The surface this binder is modelled to cover is built from helices of a HEPN domain-containing protein from Methanomicrobiales. It mixes charged, polar and nonpolar side chains.

The target sequence: MIRRSDKEICDLLVKSRQRLSAAHLLCKEGLYEDAVNRAYYAMYLSALALLRRKGIQVKTHAGLIAAIGSAYVQTGELAPEHGRALNLAEELREEVEYTICRTISREEAASVIVKAHDFALAAEHIIAGTAH

The starting design, a 71-residue minibinder: DIERVKRLIEEAEKVEDPAEQLRVFQEVAKVTKKAIDKATADGDFDKVLELYELQNKVQDNKLVLRGKLMQ

Predicted starting complex, target first:
Amino acid sequence: MIRRSDKEICDLLVKSRQRLSAAHLLCKEGLYEDAVNRAYYAMYLSALALLRRKGIQVKTHAGLIAAIGSAYVQTGELAPEHGRALNLAEELREEVEYTICRTISREEAASVIVKAHDFALAAEHIIAGTAH
Amino acid sequence: DIERVKRLIEEAEKVEDPAEQLRVFQEVAKVTKKAIDKATADGDFDKVLELYELQNKVQDNKLVLRGKLMQ
């Protein structure tokens, strides 16, 4: 019998992978700003899965990033580079959304996508380890 | 490398038993990670991106299969 929280966590991880698929498609089409947006939301969903695993609720992007820092990076469960990647992706997404002249290069989009994959994999590894 | 990972994914998709299929995708994940590490070391940016896309397919399949096996 699966617990409701385990199903919700798995669903968040599946949805995270779906956002990564969208990021790749957008990047191939040269829609780099949209690709970064999708890549960030993949990280966001994986981060939500991690926070849900510990019963932590957040209401803002800043709150989510802070909670990942305190609950996972400071404990040593998540390598610091993943916390930095999450923060930088959110900053870039916000910059793109609110700064008309900001454009994203292919290299920048690719970098965020790679970091989002590594974040999602780290989250999946942590969550699989709790399945004992 | 890319072609090998693609073939391994196609073969894994044909496995009918969900528990065996998960085991096969787990092995494909290991091969895919090694290919990503090599392409990264080579600085082949386009290959790295394509391999990450393949890894995404592999991990998505594993997540779905884990869900089926939890039933």

All structures and outcomes here are computed, and no affinity is measured. Each step makes one mutation in the binder and compares the result with the working design, the best so far. At the outset, the model cannot place the binder on the target with confidence.

## Step 1: L49W

According to the prediction, the L49W variant binds the target less well than the working design. The mutation replaces a leucine in the binder's third helix with a much larger aromatic side chain. Neither version docks convincingly, so no particular contact can be blamed.

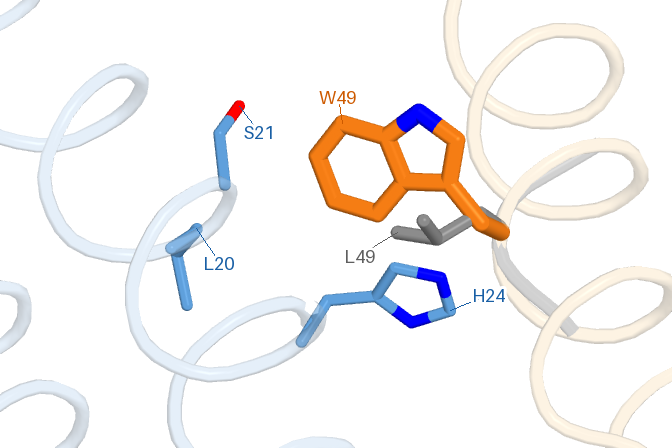
L49W near target L20, S21 and H24, with the old binder laid onto the new pose, the old side chain gray, the new one orange and target residues blue. In every panel, a dashed line is a polar contact in that particular model; a bond that most other predictions lack is treated as absent in the text.

## Step 2: Q59K

Q59K is predicted to weaken binding. Further along the same helix, a neutral amide becomes a positively charged amine. The binder's placement stays uncertain, leaving the decline unexplained.

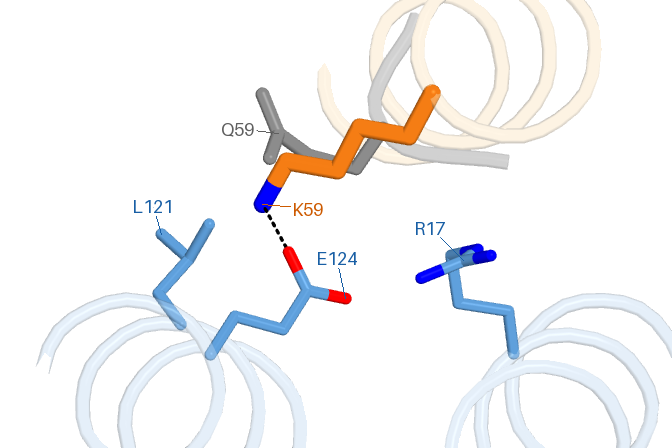
Q59K with target R17, L121 and E124.

## Step 3: E53L

The E53L variant shows essentially unchanged predicted binding. A negative charge on helix 3 gives way to a hydrophobic branch, but with neither version reliably docked, the tie says little about the position. The working design keeps E53.

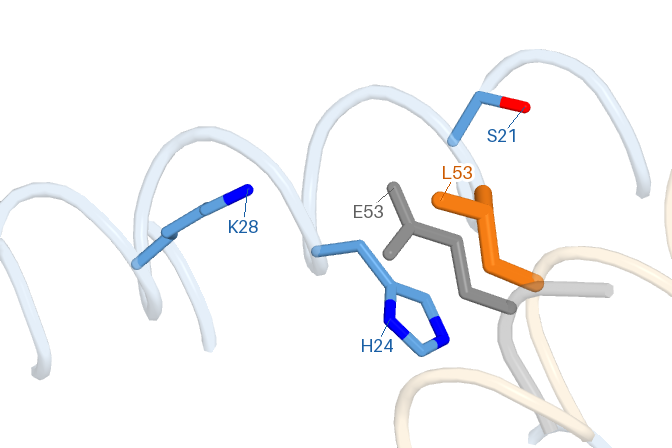
E53L with target S21, H24 and K28.

## Step 4: Q59Y

For Q59Y, predicted affinity goes down. Tyrosine can still form hydrogen bonds, but it is bulkier and stiffer than glutamine. Like lysine at this position, it leaves the binder without a dependable pose.

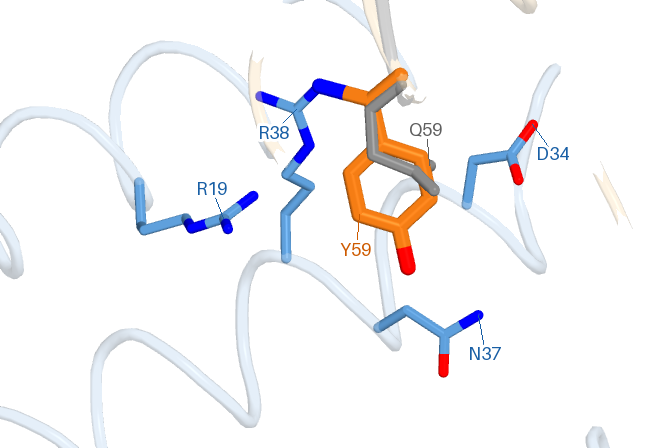
Q59Y near target R19, D34, N37 and R38, with the old binder laid onto the new pose.

## Step 5: Y52H

Introduce Y52H and the model returns a decline in binding. Histidine puts a smaller, more polar ring on helix 3. There are no trustworthy contacts to compare, before or after.

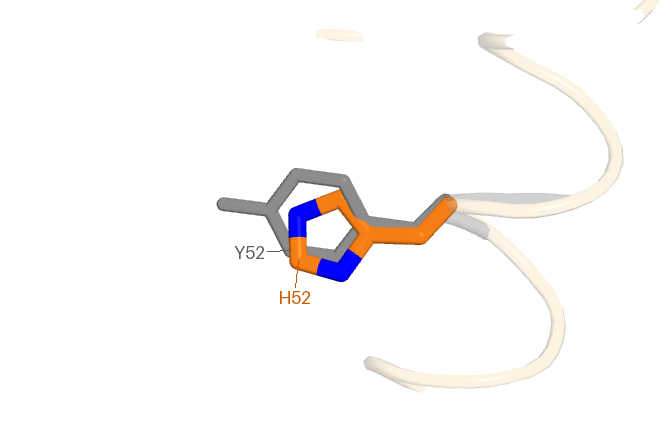
Y52H, with the old binder laid onto the new pose and no target residue close enough to draw.

## Step 6: E53P

On this prediction, E53P would make binding weaker. Proline lacks the backbone hydrogen that a helix relies on, so it may disturb helix 3 in a way leucine does not. The pose remains too uncertain to check this.

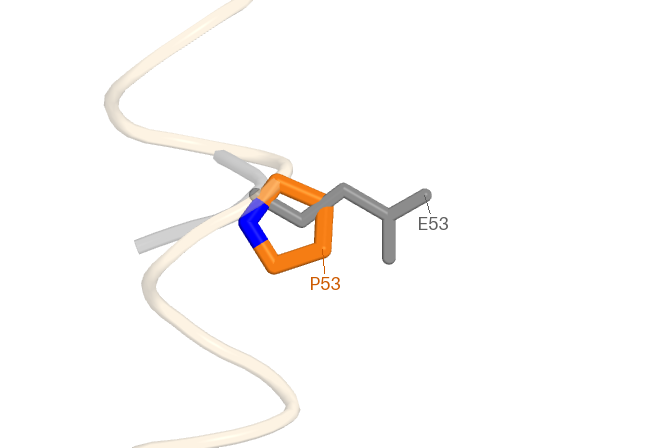
E53P, with the old binder superimposed on the new pose and no target residue within drawing range.

## Step 7: L63S

The model has the L63S variant binding worse than the working design. Serine removes most of a hydrophobic side chain from helix 3. That could cost packing, although neither version settles well enough to show it.

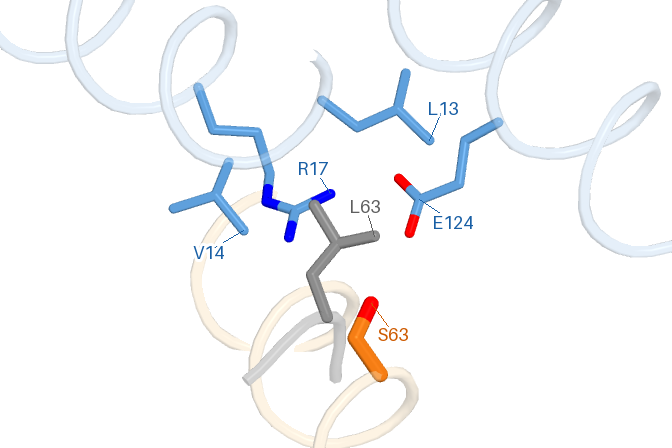
L63S with target L13, V14, R17 and E124.

## Step 8: L49M

The computed effect of L49M is to weaken binding. Methionine is about as large as leucine, but unbranched and more flexible. Docking stays unresolved and offers no explanation, and the working design is still the starting sequence.

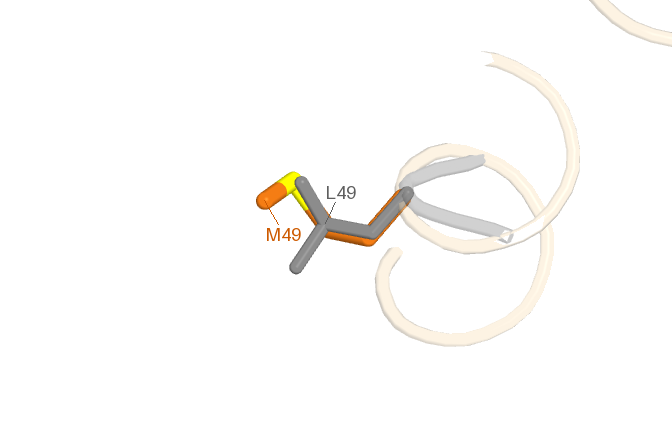
L49M, with the old binder laid onto the new pose and no target residue nearby to draw.

## Step 9: K62I

The K62I variant shows greatly improved predicted binding. The binder now takes up a defined pose, yet I62, on helix 3, makes no lasting contact with the target. The benefit is presumably indirect: a hydrophobic side chain in place of a charged one may help the binder's helices pack together. K62I enters the working design.

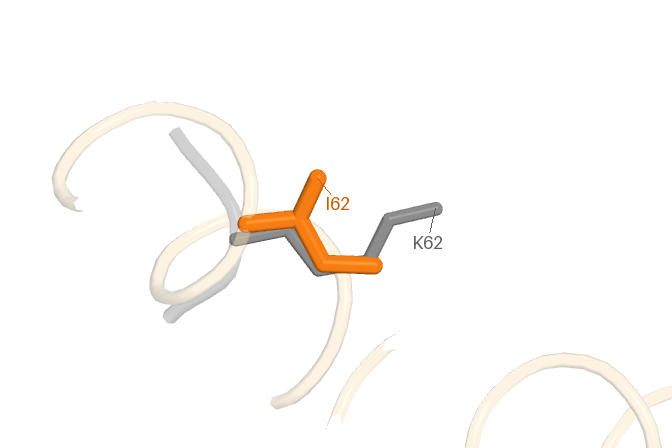
K62I, with no target residue close enough to draw.

## Step 10: Q55F

With Q55F, predicted affinity falls sharply. Q55, on helix 3, has no consistent partner on the target, whereas F55 rests against target L121, and binder Q59 gains a hydrogen bond to target E124. These contacts do not explain the loss, and they show that added contacts need not make a better design. Q55 stays.

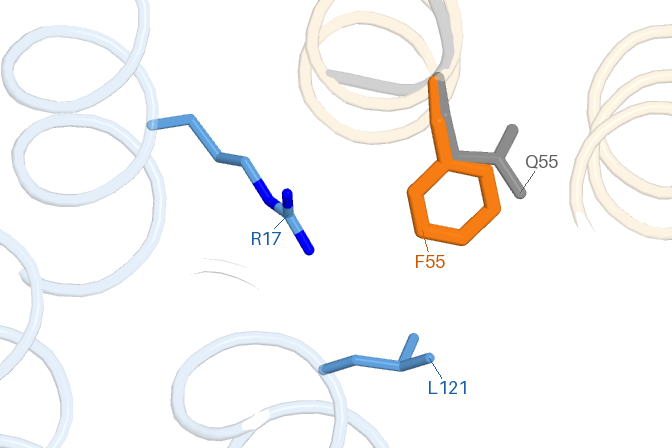
Q55F with target R17 and L121.

## Step 11: V5I

Introduce V5I and the prediction is an improvement in binding. Position 5 lies in the binder's first helix, and neither side chain touches the target consistently. The new contacts appear on helix 3, where Y52 packs against target D118 and Q59 hydrogen-bonds to target E124. The extra carbon may adjust the binder's internal packing and so the seating of that helix. V5I is carried forward alongside K62I.

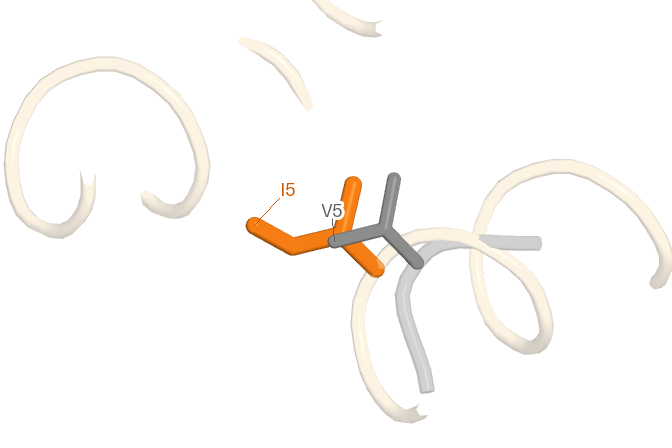
V5I, with no target residue within drawing range.

## Step 12: L63F

On this prediction, L63F would make binding much weaker. In the working design, L63 nestles against target L13, V14 and E124, and with phenylalanine the model can no longer place the binder reliably. Since serine also fares worse, albeit in the starting design, the likely requirement is a medium-sized aliphatic side chain.

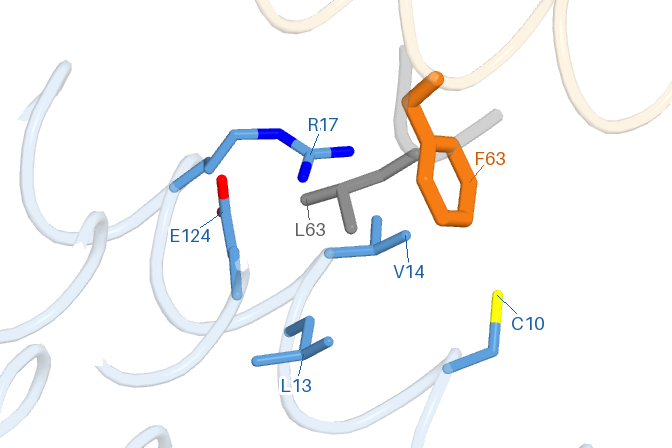
L63F with target C10, L13, V14, R17 and E124.

## Step 13: E53K

The E53K variant is predicted to bind far worse than the working design. E53 lies against target H24 and forms a salt bridge with target K28. Lysine keeps the H24 contact but loses the bridge, and its positive charge probably repels K28. Elsewhere, binder F45 gains contact with target A110, while Q59 loses its hydrogen bond to target E124.

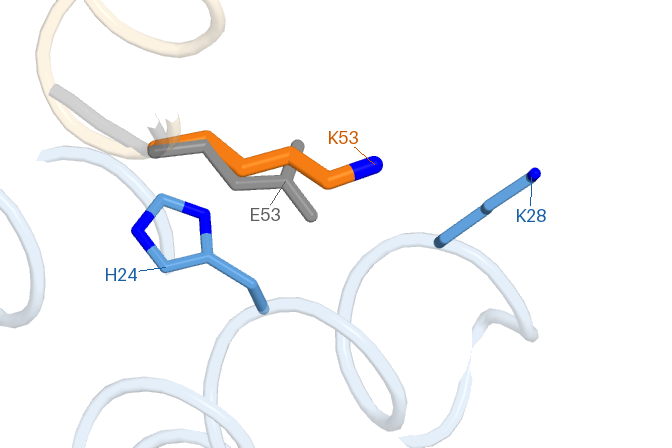
E53K with target H24 and K28.

## Step 14: E53T

In the model, E53T weakens binding severely. The docked pose becomes unreliable, so neither the H24 contact nor the K28 bridge can be counted on. Threonine is short, uncharged and less suited to helices than glutamate, and any of these traits could contribute.

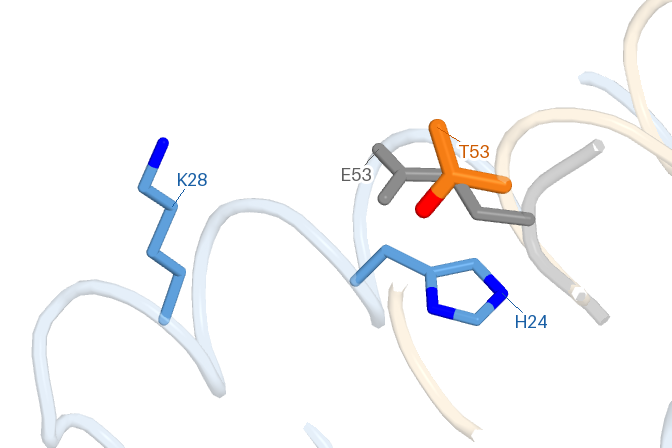
E53T with target H24 and K28.

## Step 15: E53Q

The E53Q variant shows greatly reduced predicted binding. Glutamine keeps nearly the same shape and still touches target H24, but cannot form the salt bridge with K28. Binder Y52 also loses its packing against target D118, and Q59 its bond to target E124.

This is the cleanest sign that the negative charge at 53 matters. The tie with leucine in step 3 probably reflects a starting design with no settled salt bridge to lose.

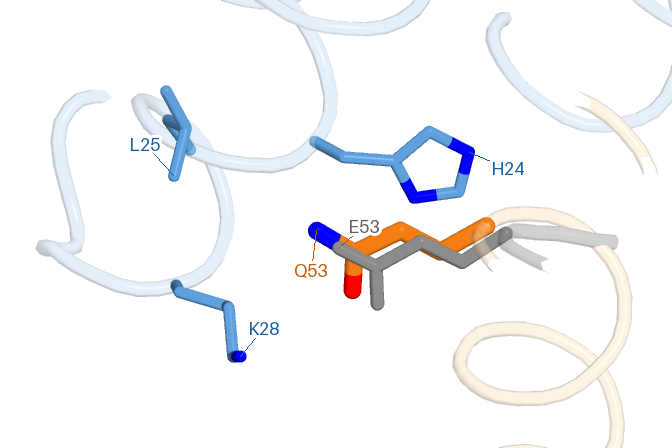
E53Q with target H24, L25 and K28.

## Step 16: D60Y

For D60Y, predicted affinity rises sharply. D60, on helix 3, only grazes target V14 and R17, while Y60 packs against both and reaches Q18. Binder F45 also gains contact with target A110.

An aspartate near an arginine might look ideal, but this one forms no salt bridge. The broad tyrosine ring seems better suited to covering the valine and the carbon stretches of the arginine and glutamine. D60Y joins the working design.

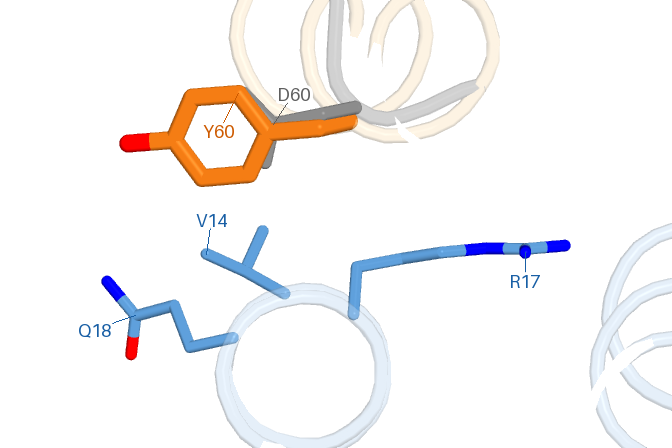
D60Y with target V14, R17 and Q18.

## Step 17: V64I

Introduce V64I and the model finds no real shift in binding. Both side chains sit against target V14 from helix 3, so the added carbon finds no new partner, and nearby Y60 loses its contact with target Q18. The working design keeps V64.

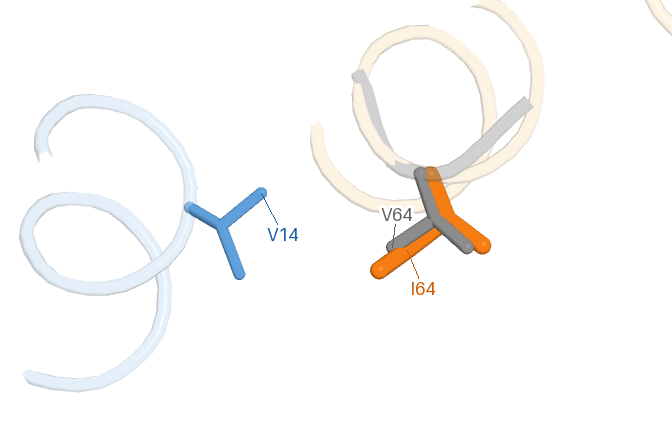
V64I with target V14.

## What this target wants

The best design overall carries V5I, D60Y and K62I. It has a confidently modelled interface and is predicted to bind far better than the starting design.

Its sequence: DIERIKRLIEEAEKVEDPAEQLRVFQEVAKVTKKAIDKATADGDFDKVLELYELQNKVQYNILVLRGKLMQ

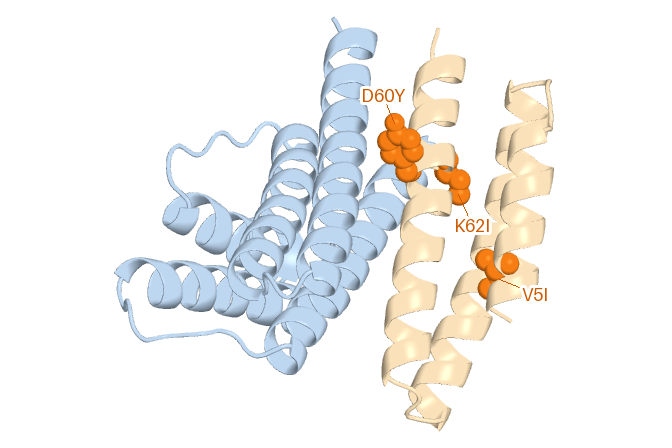
The whole final complex, with the target pale blue, the binder pale orange and the side chains that differ from the start as orange spheres.

The predictions favor a binder that presents helix 3 to the target, with three preferences standing out: a glutamate at 53 to pair with target K28, an aromatic ring at 60 across target V14, R17 and Q18, and a leucine at 63 against target L13 and V14. At 64, valine is enough. Away from the interface, they favor isoleucine at 5 and 62, probably as support for the fold.

Binder L49 packs against target H24 and A110, Y52 lies along target V114, H117 and D118 and hydrogen-bonds to D118, and Q59 hydrogen-bonds to target E124. Replacements at these positions fare worse, but are tested only before a pose is established, so the evidence is weaker. Other contacts go untested: binder N56 hydrogen-bonds to target R17 and S21, D46 forms a salt bridge with target R106, and F45 and M70 touch target A110 and D6, respectively.

The predictions argue against removing or reversing the charge at 53 once the binder is docked, putting proline there, changing 63 to serine or phenylalanine, and placing phenylalanine at 55, even though it adds contacts.